# Substitutions in an antibody Fv against a helix-turn-helix protein

The target was a helix-turn-helix domain-containing protein: MKLEDVMTTQEAAERWNVTADSLKQNCRGRVKNGFLEGEFRKSGKMWLVTRQGMERLYGKEIKSL

The starting Fv, numbered sequentially along each chain, was: VH: QVQLVQSGAEVKKPGASVKVSCKASGYNFTEYYMHWVRQAPGQGLEWMGRISPDEGVTKYAPRLQDRVTMTRDTSTSTVYMELSSLRSEDTAVYYCARGNDYGPLAYWGQGTTVTVSS VL: DVVMTQSPLSLPVTLGQPASISCKSSQSLQYGNGVSFLHWFQQRPGQSPRRLIYKGSNRDSGVPDRFSGSGSGTDFTLKISRVEAEDVGVYYCMQSLDLPYTFGQGTRLEIK

This is the structural model for those sequences.
């Protein structure tokens, strides 16, 4: 897994144009069909998510053009 | 080194409740889900549910959700599974298991035998 | 619930020969980018289960390379290239895409 494929919910929110709060609620298990184990974890005070998990739930990352 | 140590064997009568504990060590307790899986004698594995130890958010197997309660105590790094209204078919070995960064059920406790007999 | 069906349920194998265990799911376990939420477990006699393979084909740390997982969608296979005496036990597939997580019935591997 490449370093760029693991990110904070803040970074993921920017890259997929969603809110960081919605991603944090998902990581907390407050979403019925959310992230699966292997797609996220808590690291200290931060939630980390994977590109694979983001793409499964929110689709392919939008190109930066 | 990750270790999951479960409480000892239990013998219960139908209609009673049982509470099994799972003490975790060797990692940051709040960073990973804990699951419970049971196995009736001579049978396969049944996932019962999971708990996020950080906030105590749970997801239960629908078949058991009216009878199962999972809780945790972060000060002792311990999760608990309580099963109420016990029946003879609840006789099983009960396992706690932790996920990892790659998926669920990466580390397993030693199992706790619960026997329900009249 | 996603139904997981293993075959065979009983697998007698001669030492040193290959073994193959099939697992089929009632719905695709592959979502989005081709990641399969299918895992394989080994339970030796009298022991707790042990995860061998995660996400279809990835060996866990410490798992011998004679174990391999393959497949996609609804059809998955666990292979042991050369069965050893320590491989005796029951093997389970499990899906973690939909709640509740569900296991196959198990395949009992024995040395004949």
């Amino acid at each position: 897994m490449k370093l760029e494929d693991v990110m904070t919910t803040q970074e993921a929110a920017e890259r997929w144009n969603v809110t960081a709060d919605s991603l944090k609620q998902n990581c907390r298990g407050r979403v019925k069909n959310g992230f699966l184990e292997g797609e996220f974890r808590k690291s200290g005070k931060m939630w980390l998510v994977t590109r694979q998990g983001m793409e499964r739930l929110y689709g392919k990352e939008i190109k930066s053009l | 080194q990750v270790q999951l140590v479960q409480s000892g064997a239990e013998v219960k009568k139908p209609g009673a409740s049982v509470k099994v504990s799972c003490k975790a060590s060797g990692y940051n307790f709040t960073e990973y889900y804990m699951h419970w899986v049971r196995q009736a004698p001579g049978q396969g594995l049944e996932w019962m549910g999971r708990i996020s130890p950080d906030e105590g958010v749970t997801k239960y197997a629908p078949r058991l959700q009216d009878r199962v309660t999972m809780t945790r105590d972060t000060s002792t790094s311990t999760v608990y599974m309580e099963l109420s209204s016990l029946r003879s078919e609840d006789t099983a070995v009960y396992y706690c298991a932790r996920g990892n960064d790659y998926g669920p059920l990466a580390y397993w406790g030693q199992g706790t035998t619960v026997t329900v007999s009249s | 619930d996603v139904v997981m069906t293993q075959s065979p349920l009983s697998l007698p194998v001669t030492l040193g020969q290959p073994a193959s265990i099939s697992c089929k799911s009632s719905q695709s376990l592959q979502y989005g980018n081709g990641v399969s939420f299918l895992h394989w477990f080994q339970q030796r006699p009298g022991q707790s289960p042990r995860r061998l393979i995660y996400k279809g084909s990835n060996r866990d740390s410490g798992v011998p390379d004679r174990f391999s997982g393959s497949g996609s969608g609804t059809d998955f296979t666990l292979k042991i290239s050369r069965v050893e005496a320590e491989d005796v036990g029951v093997y389970y597939c499990m899906q973690s895409l939909d709640l509740p997580y569900t296991f196959g019935q198990g395949t009992r591997l024995e040395i004949k």

All structures and binding effects described here were predicted by computer, and none was measured in a laboratory.

## Round 1: VH tyrosine 33 to phenylalanine and glutamate 55 to aspartate

Predicted affinity hardly moved, so the starting Fv remained the working design. Phe33 lay against target Glu37 and Phe40 as tyrosine had, suggesting that the ring sufficed here. The shorter Asp55 kept the salt bridge to target Arg30 but lost contact with Arg28, while VL Tyr31 gained contacts with target Glu55.

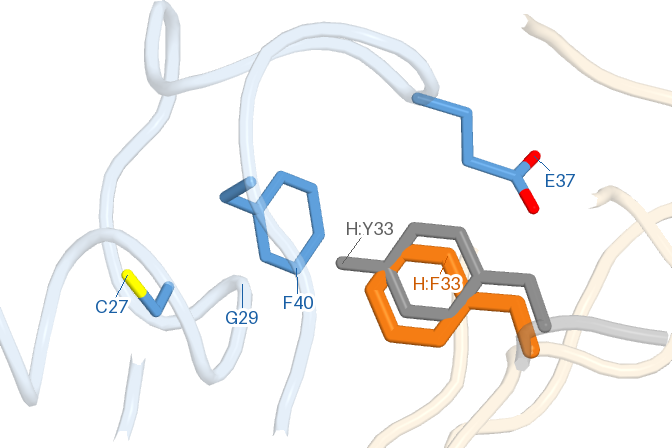
VH tyrosine 33 (gray) to phenylalanine (orange), with target residues including Glu37 and Phe40 in blue. Dashes in these pictures mark polar contacts in a single prediction; the description keeps to bonds found in a majority of the models.

## Round 2: VH tyrosine 33 to proline; VL phenylalanine 37 to tyrosine

This pair was expected to bind about as well as the working design and was not kept. VH Pro33 still met target Glu37 but no longer reached Phe40. VL Tyr37 preserved the old packing and added hydrogen bonds to target Glu39 and Gln52. The loss and the gain may have cancelled.

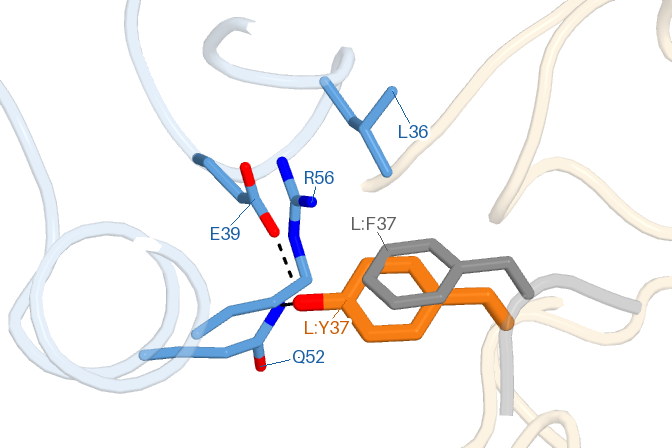
VL phenylalanine 37 to tyrosine, with target Leu36, Glu39, Gln52 and Arg56.

## Round 3: VH glutamate 55 to leucine and glycine 99 to glutamine; VL tyrosine 31 to glutamine

The variant was predicted to bind more weakly and was dropped. It could not be placed reliably on the target, leaving only the old contacts as clues. VH Glu55 had formed salt bridges with target Arg28 and Arg30, which leucine cannot do. VH Gly99 had grazed target Glu37, and VL Tyr31 had rested against target Arg56.

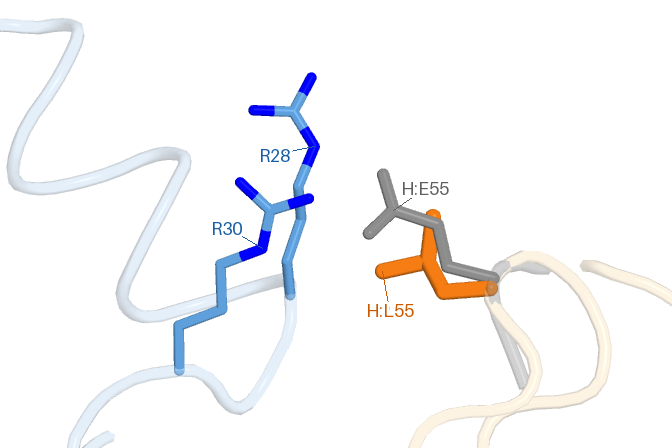
VH glutamate 55 to leucine, overlaid on the earlier design's pose, with target Arg28 and Arg30.

## Round 4: VH tyrosine 33 to phenylalanine and tyrosine 102 to leucine; VL valine 35 to tyrosine

These substitutions left predicted affinity essentially level, and none was adopted. The contacts changed little too. VH Phe33 again covered target Glu37 and Phe40, VH Leu102 stayed at the fringe near target Gly38, and VL Tyr35 took over valine's contact with target Gln52.

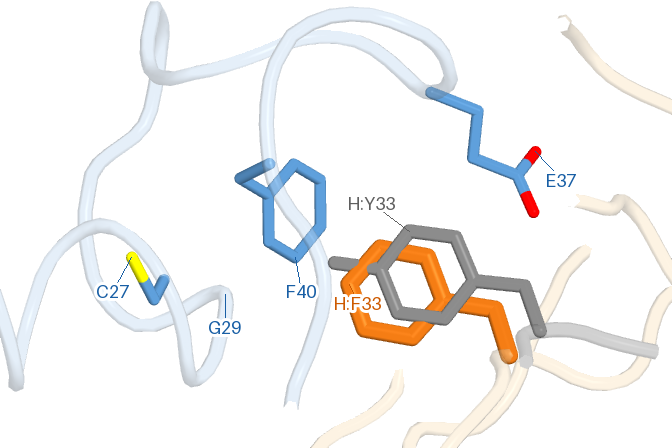
VH tyrosine 33 to phenylalanine, beside target Cys27, Gly29, Glu37 and Phe40.

## Round 5: VH aspartate 101 to asparagine; VL phenylalanine 37 to isoleucine and aspartate 98 to glutamate

Predicted affinity rose sharply, and all three substitutions entered the working design. VH Asn101 lay against target Arg41 where aspartate had formed a salt bridge. The smaller VL Ile37 kept the hydrophobic contact with target Leu36 but gave up Glu39 and Arg56, and the longer VL Glu98 just reached target Asn33.

Elsewhere, some contacts lapsed, but VH Tyr33 gained hydrogen bonds to the target backbone at Cys27 and Gly29, as did VH Ser52 at Arg28. The Fv may have settled closer to that stretch, although no single substitution could be credited.

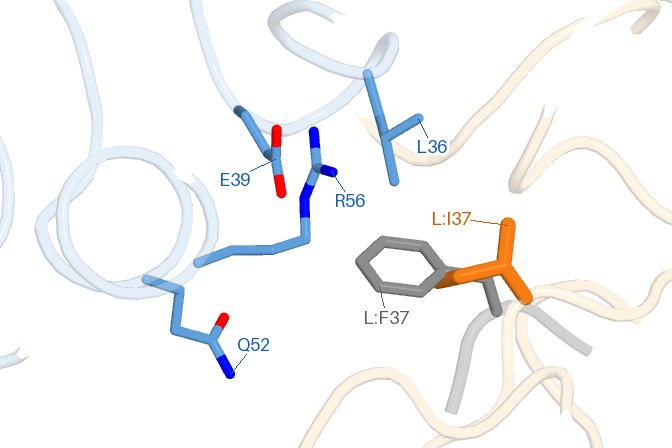
VL phenylalanine 37 to isoleucine, with target Leu36, Glu39, Gln52 and Arg56.

## Round 6: VH asparagine 100 to aspartate; VL valine 35 to tyrosine

The result was expected to be a stronger binder, and both substitutions were carried forward. The contacts did not explain the gain. VH Asp100, like asparagine, only skimmed target Glu37 and Gly38, and neither residue at VL position 35 made a lasting contact. VL Tyr31 lost its packing against target Leu36.

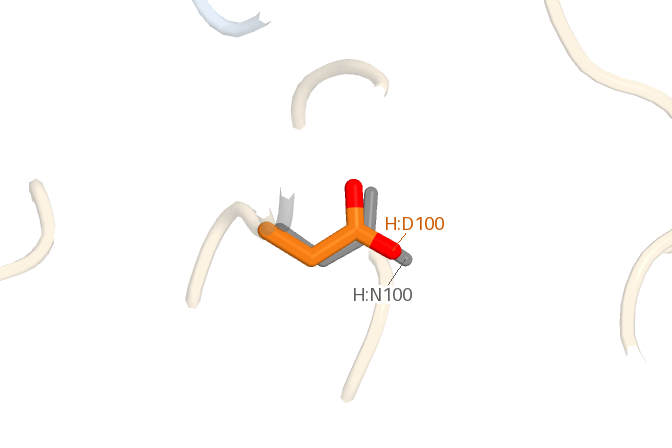
VH asparagine 100 to aspartate, with no target residue near enough to draw.

## Round 7: VH tyrosine 32 to methionine; VL serine 96 to tryptophan and leucine 97 to phenylalanine

Predicted affinity fell steeply, so the working design stood. VL Trp96 pressed against target Leu36, which serine had only brushed, while VL Phe97 lost faint contacts with target Asn33 and Arg56. VH Met32 lost touch with target Arg41. The added VL bulk may have shifted the Fv, since VH Ser52 also lost its hydrogen bond.

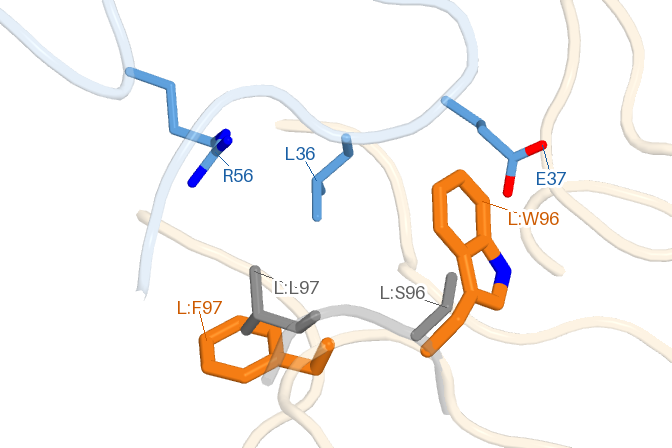
VL serine 96 to tryptophan and leucine 97 to phenylalanine, with target Leu36, Glu37 and Arg56.

## Round 8: VH glutamate 55 to aspartate and asparagine 101 to aspartate

This variant was predicted to bind far more weakly and was discarded. Asp55 kept the salt bridges to target Arg28 and Arg30, and Asp101 regained the one to target Arg41, but VH Ser52 lost its bond to the target backbone. These changes hardly explained so large a drop. One possibility is that the restored salt bridge did not repay the cost of stripping water from the charges.

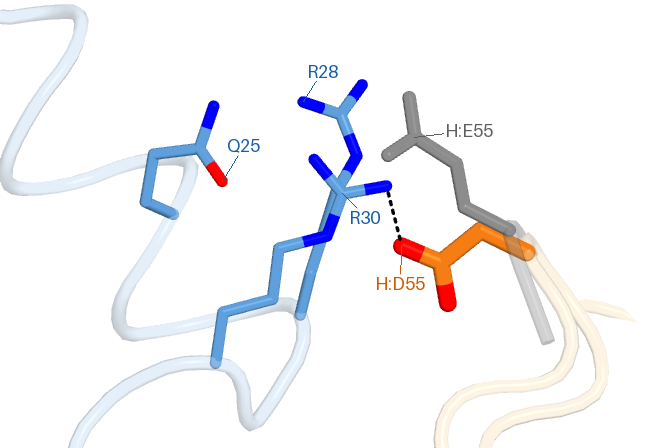
VH glutamate 55 to aspartate, with target Gln25, Arg28 and Arg30.

## Round 9: VH tyrosine 33 to phenylalanine; VL isoleucine 37 to phenylalanine

A much weaker binder was expected, and neither substitution was kept. Lacking the hydroxyl, VH Phe33 lost the hydrogen bonds to target Cys27 and Gly29, along with packing against Arg28. The starting Fv never had those bonds, which may be why phenylalanine was tolerated earlier. VL Phe37 regained contact with target Arg56, but it undid part of round 5 and could share the blame.

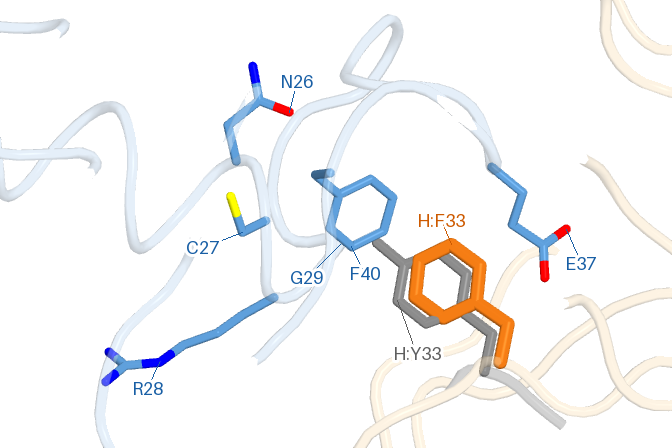
VH tyrosine 33 to phenylalanine, with target Cys27, Arg28, Gly29, Glu37 and Phe40.

## Round 10: VH asparagine 101 to aspartate; VL glutamate 98 to aspartate

With these reversions, predicted affinity fell a long way, and both were rejected. VH Asp101 again paired with target Arg41, while the shorter VL Asp98 lost its slight contact with target Asn33. The contacts offered little explanation, but Asp101 had also featured in round 8, suggesting that the neutral amide suited this site better.

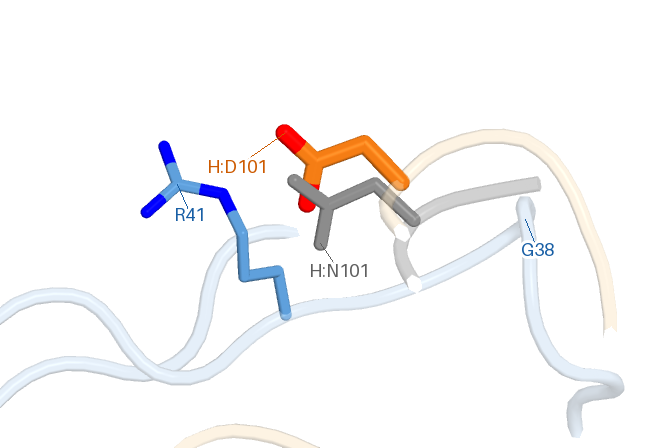
VH asparagine 101 to aspartate, with target Gly38 and Arg41.

## Round 11: VH glutamate 31 to threonine and glycine 99 to arginine

The pair was predicted to bind much more weakly and was set aside. No dependable model of the complex emerged. Glu31 had lain along target Lys42, and Gly99 had sat close to target Glu37. Arginine would complement that acid's charge, but there may have been no room for it.

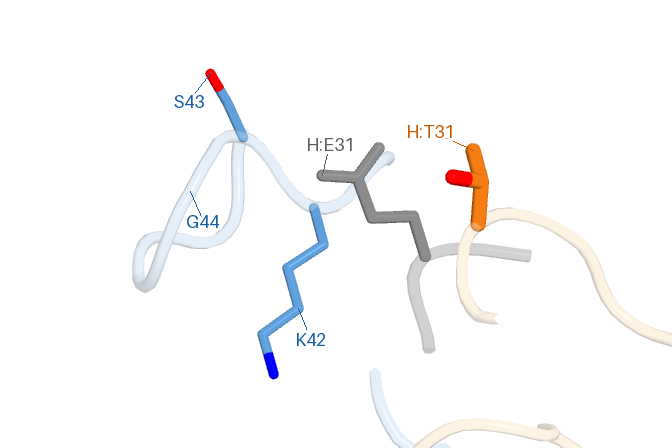
VH glutamate 31 to threonine, with target Lys42, Ser43 and Gly44.

## Round 12: VH serine 52 to arginine; VL tyrosine 31 to methionine

A large fall in predicted affinity left the working design unchanged. VH Arg52 leaned on target Trp47 in place of serine's backbone bond to Arg28. VH Tyr33 lost its hydrogen bonds and VH Asp54 its salt bridge to target Arg28, as though the long, positive side chain had pushed that region away. VL Met31 kept contact with target Arg56 but not Gln52.

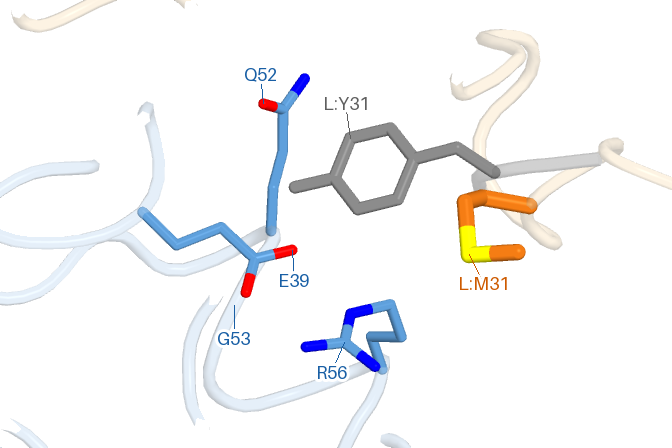
VL tyrosine 31 to methionine, with target Glu39, Gln52 and Arg56.

## Round 13: VH serine 52 to asparagine and tyrosine 102 to leucine

This combination was expected to be a weaker binder and was not adopted. Asn52 preserved the hydrogen bond to target Arg28, and Leu102 remained peripheral. However, VH Asp54 lost its salt bridge to target Arg28 and its contact with Trp47, and VH Glu31 parted from target Lys42. New VL contacts with target Gly38 and Glu39 apparently did not compensate.

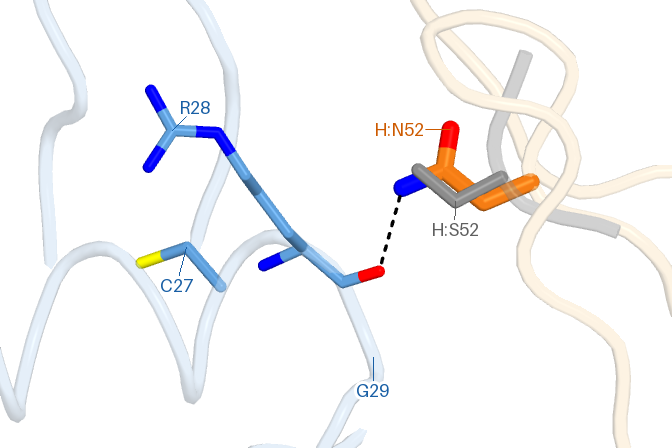
VH serine 52 to asparagine, with target Cys27, Arg28 and Gly29.

## Round 14: VH tyrosine 33 to proline and serine 52 to leucine; VL tyrosine 31 to histidine

Predicted affinity fell heavily, and the variant was dropped. Of tyrosine's contacts, VH Pro33 retained only target Glu37, and VH Leu52 could not replace serine's hydrogen bond. VH Asp54 again lost its salt bridge. VL His31 bonded to the backbone of target Arg56 but left Gln52, probably a poor exchange for the losses around target Arg28.

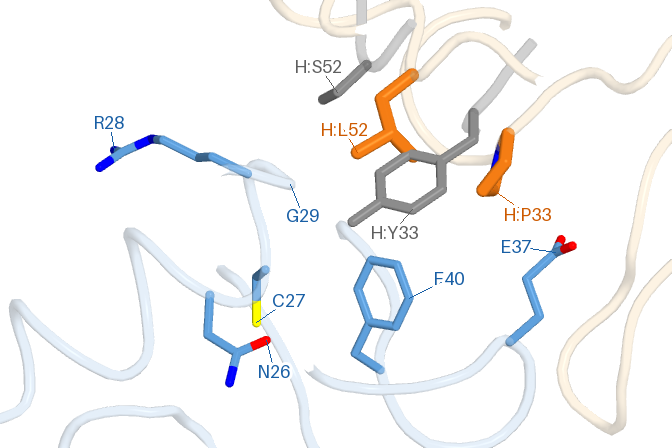
VH tyrosine 33 to proline and serine 52 to leucine, with target Cys27, Arg28, Gly29, Glu37 and Phe40.

## Round 15: VH proline 104 to alanine; VL leucine 97 to valine

The Fv was predicted to bind far more weakly, so neither substitution was retained. VH Ala104 grazed target Glu37 as proline had, VL Val97 lost a faint contact with target Arg56, and VH Asp54 slipped off target Trp47. Such small changes did not account for the result, though proline may have been bracing its loop.

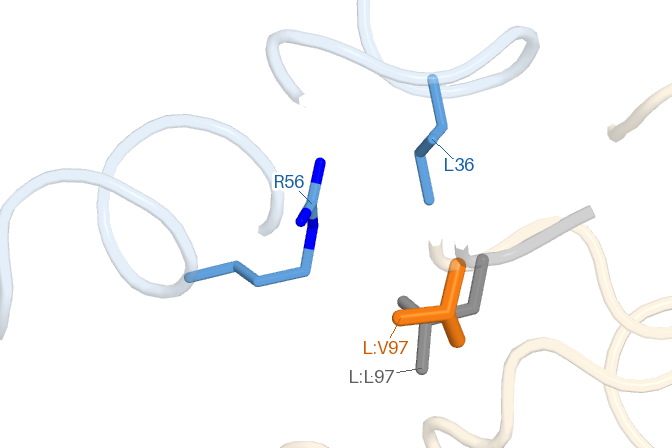
VL leucine 97 to valine, with target Leu36 and Arg56.

## Round 16: VH serine 52 to glycine and tyrosine 102 to leucine

This variant was predicted to bind more tightly and became the working design. Gly52 gave up the hydrogen bond to target Arg28, and VH Tyr33 lost its bond to target Cys27. In return, VH Pro53 settled against target Arg28, Phe40 and Trp47. Leu102, like tyrosine, only skirted target Glu37 and Gly38.

The round 13 variant differed from this one only at position 52, so glycine was favored over asparagine there. Removing the side chain probably let the neighboring proline approach the target's aromatic rings.

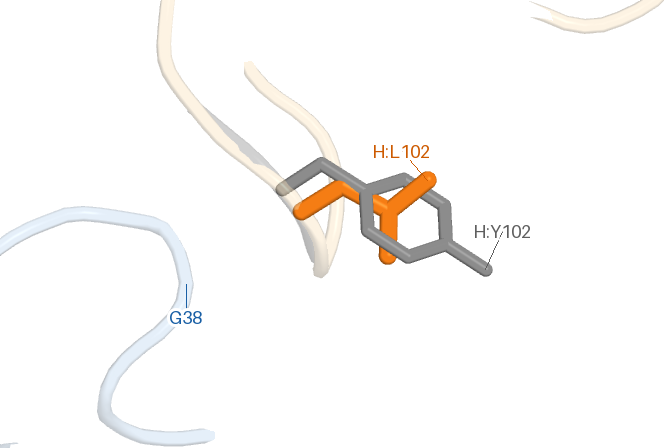
VH tyrosine 102 to leucine, with target Gly38.

## Round 17: VH glycine 99 to tyrosine; VL serine 96 to threonine

The pair was expected to make a far weaker binder and was rejected. VH Tyr99 replaced glycine's backbone hydrogen bond to target Glu37 with a side-chain bond and packing, while VL Thr96 stayed marginal to target Leu36. VH Pro53 came away from target Arg28 and Phe40, and VL Tyr35 lost packing against target Glu39, suggesting that the new ring wedged the surfaces apart.

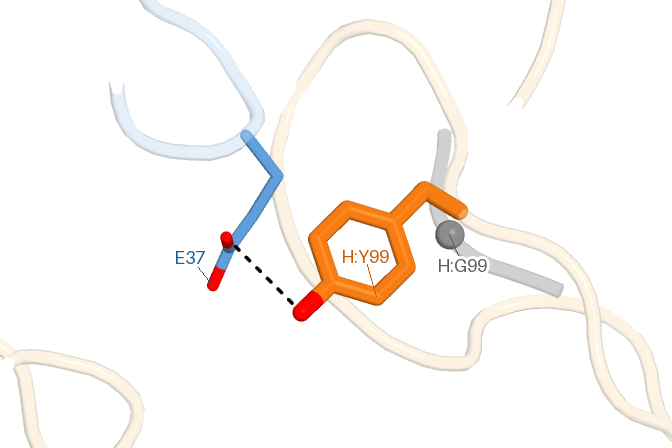
VH glycine 99 to tyrosine, with target Glu37.

## The final design and what the predictions favored

The best design came from round 16 and was predicted to bind far more tightly than the starting Fv: VH: QVQLVQSGAEVKKPGASVKVSCKASGYNFTEYYMHWVRQAPGQGLEWMGRIGPDEGVTKYAPRLQDRVTMTRDTSTSTVYMELSSLRSEDTAVYYCARGDNLGPLAYWGQGTTVTVSS VL: DVVMTQSPLSLPVTLGQPASISCKSSQSLQYGNGYSILHWFQQRPGQSPRRLIYKGSNRDSGVPDRFSGSGSGTDFTLKISRVEAEDVGVYYCMQSLELPYTFGQGTRLEIK

It carried Gly52, Asp100, Asn101 and Leu102 in VH, and Tyr35, Ile37 and Glu98 in VL.

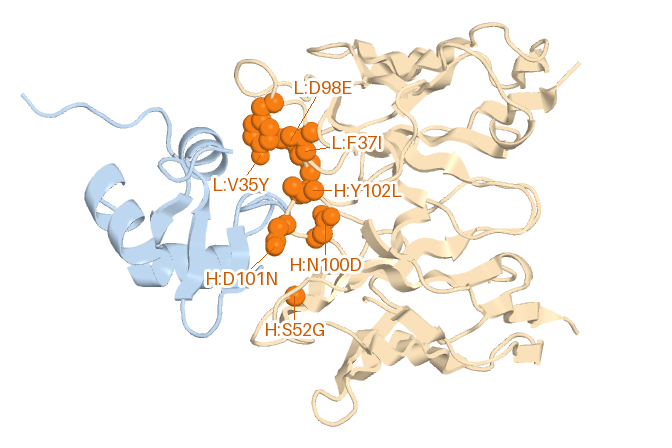
The final complex, with the target pale blue, the Fv pale orange and side chains that differ from the start as orange spheres.

In VH, the predictions favored tyrosine at 33, with its ring against target Glu37 and Phe40 and its hydroxyl bonded to the Gly29 backbone. They favored glycine at 52 beside a closely packed Pro53, acids at 54 and 55 facing the target's Arg28 and Arg30 patch, and neutral asparagine at 101 against target Arg41. VH His35 and the backbone of VH Gly99 held target Glu37, while VH Glu31 met target Lys42 and Gly44.

In VL, the favored pattern was a compact hydrophobic residue at 37 against target Leu36, with tyrosines at 31 and 35 covering target Arg56, Glu39 and Gln52. VL Leu97 also met target Arg56, and VL Glu98 reached target Asn33.

The predictions argued against large side chains at VH 52 and 99, added bulk at VL 96 and 97, restoring the charge at VH 101, and removing the VH Tyr33 hydroxyl once it had a partner. Because the substitutions came in groups, most of these preferences remained inferences. Overall, predicted affinity seemed to depend more on how the surfaces fitted than on adding a salt bridge or hydrogen bond.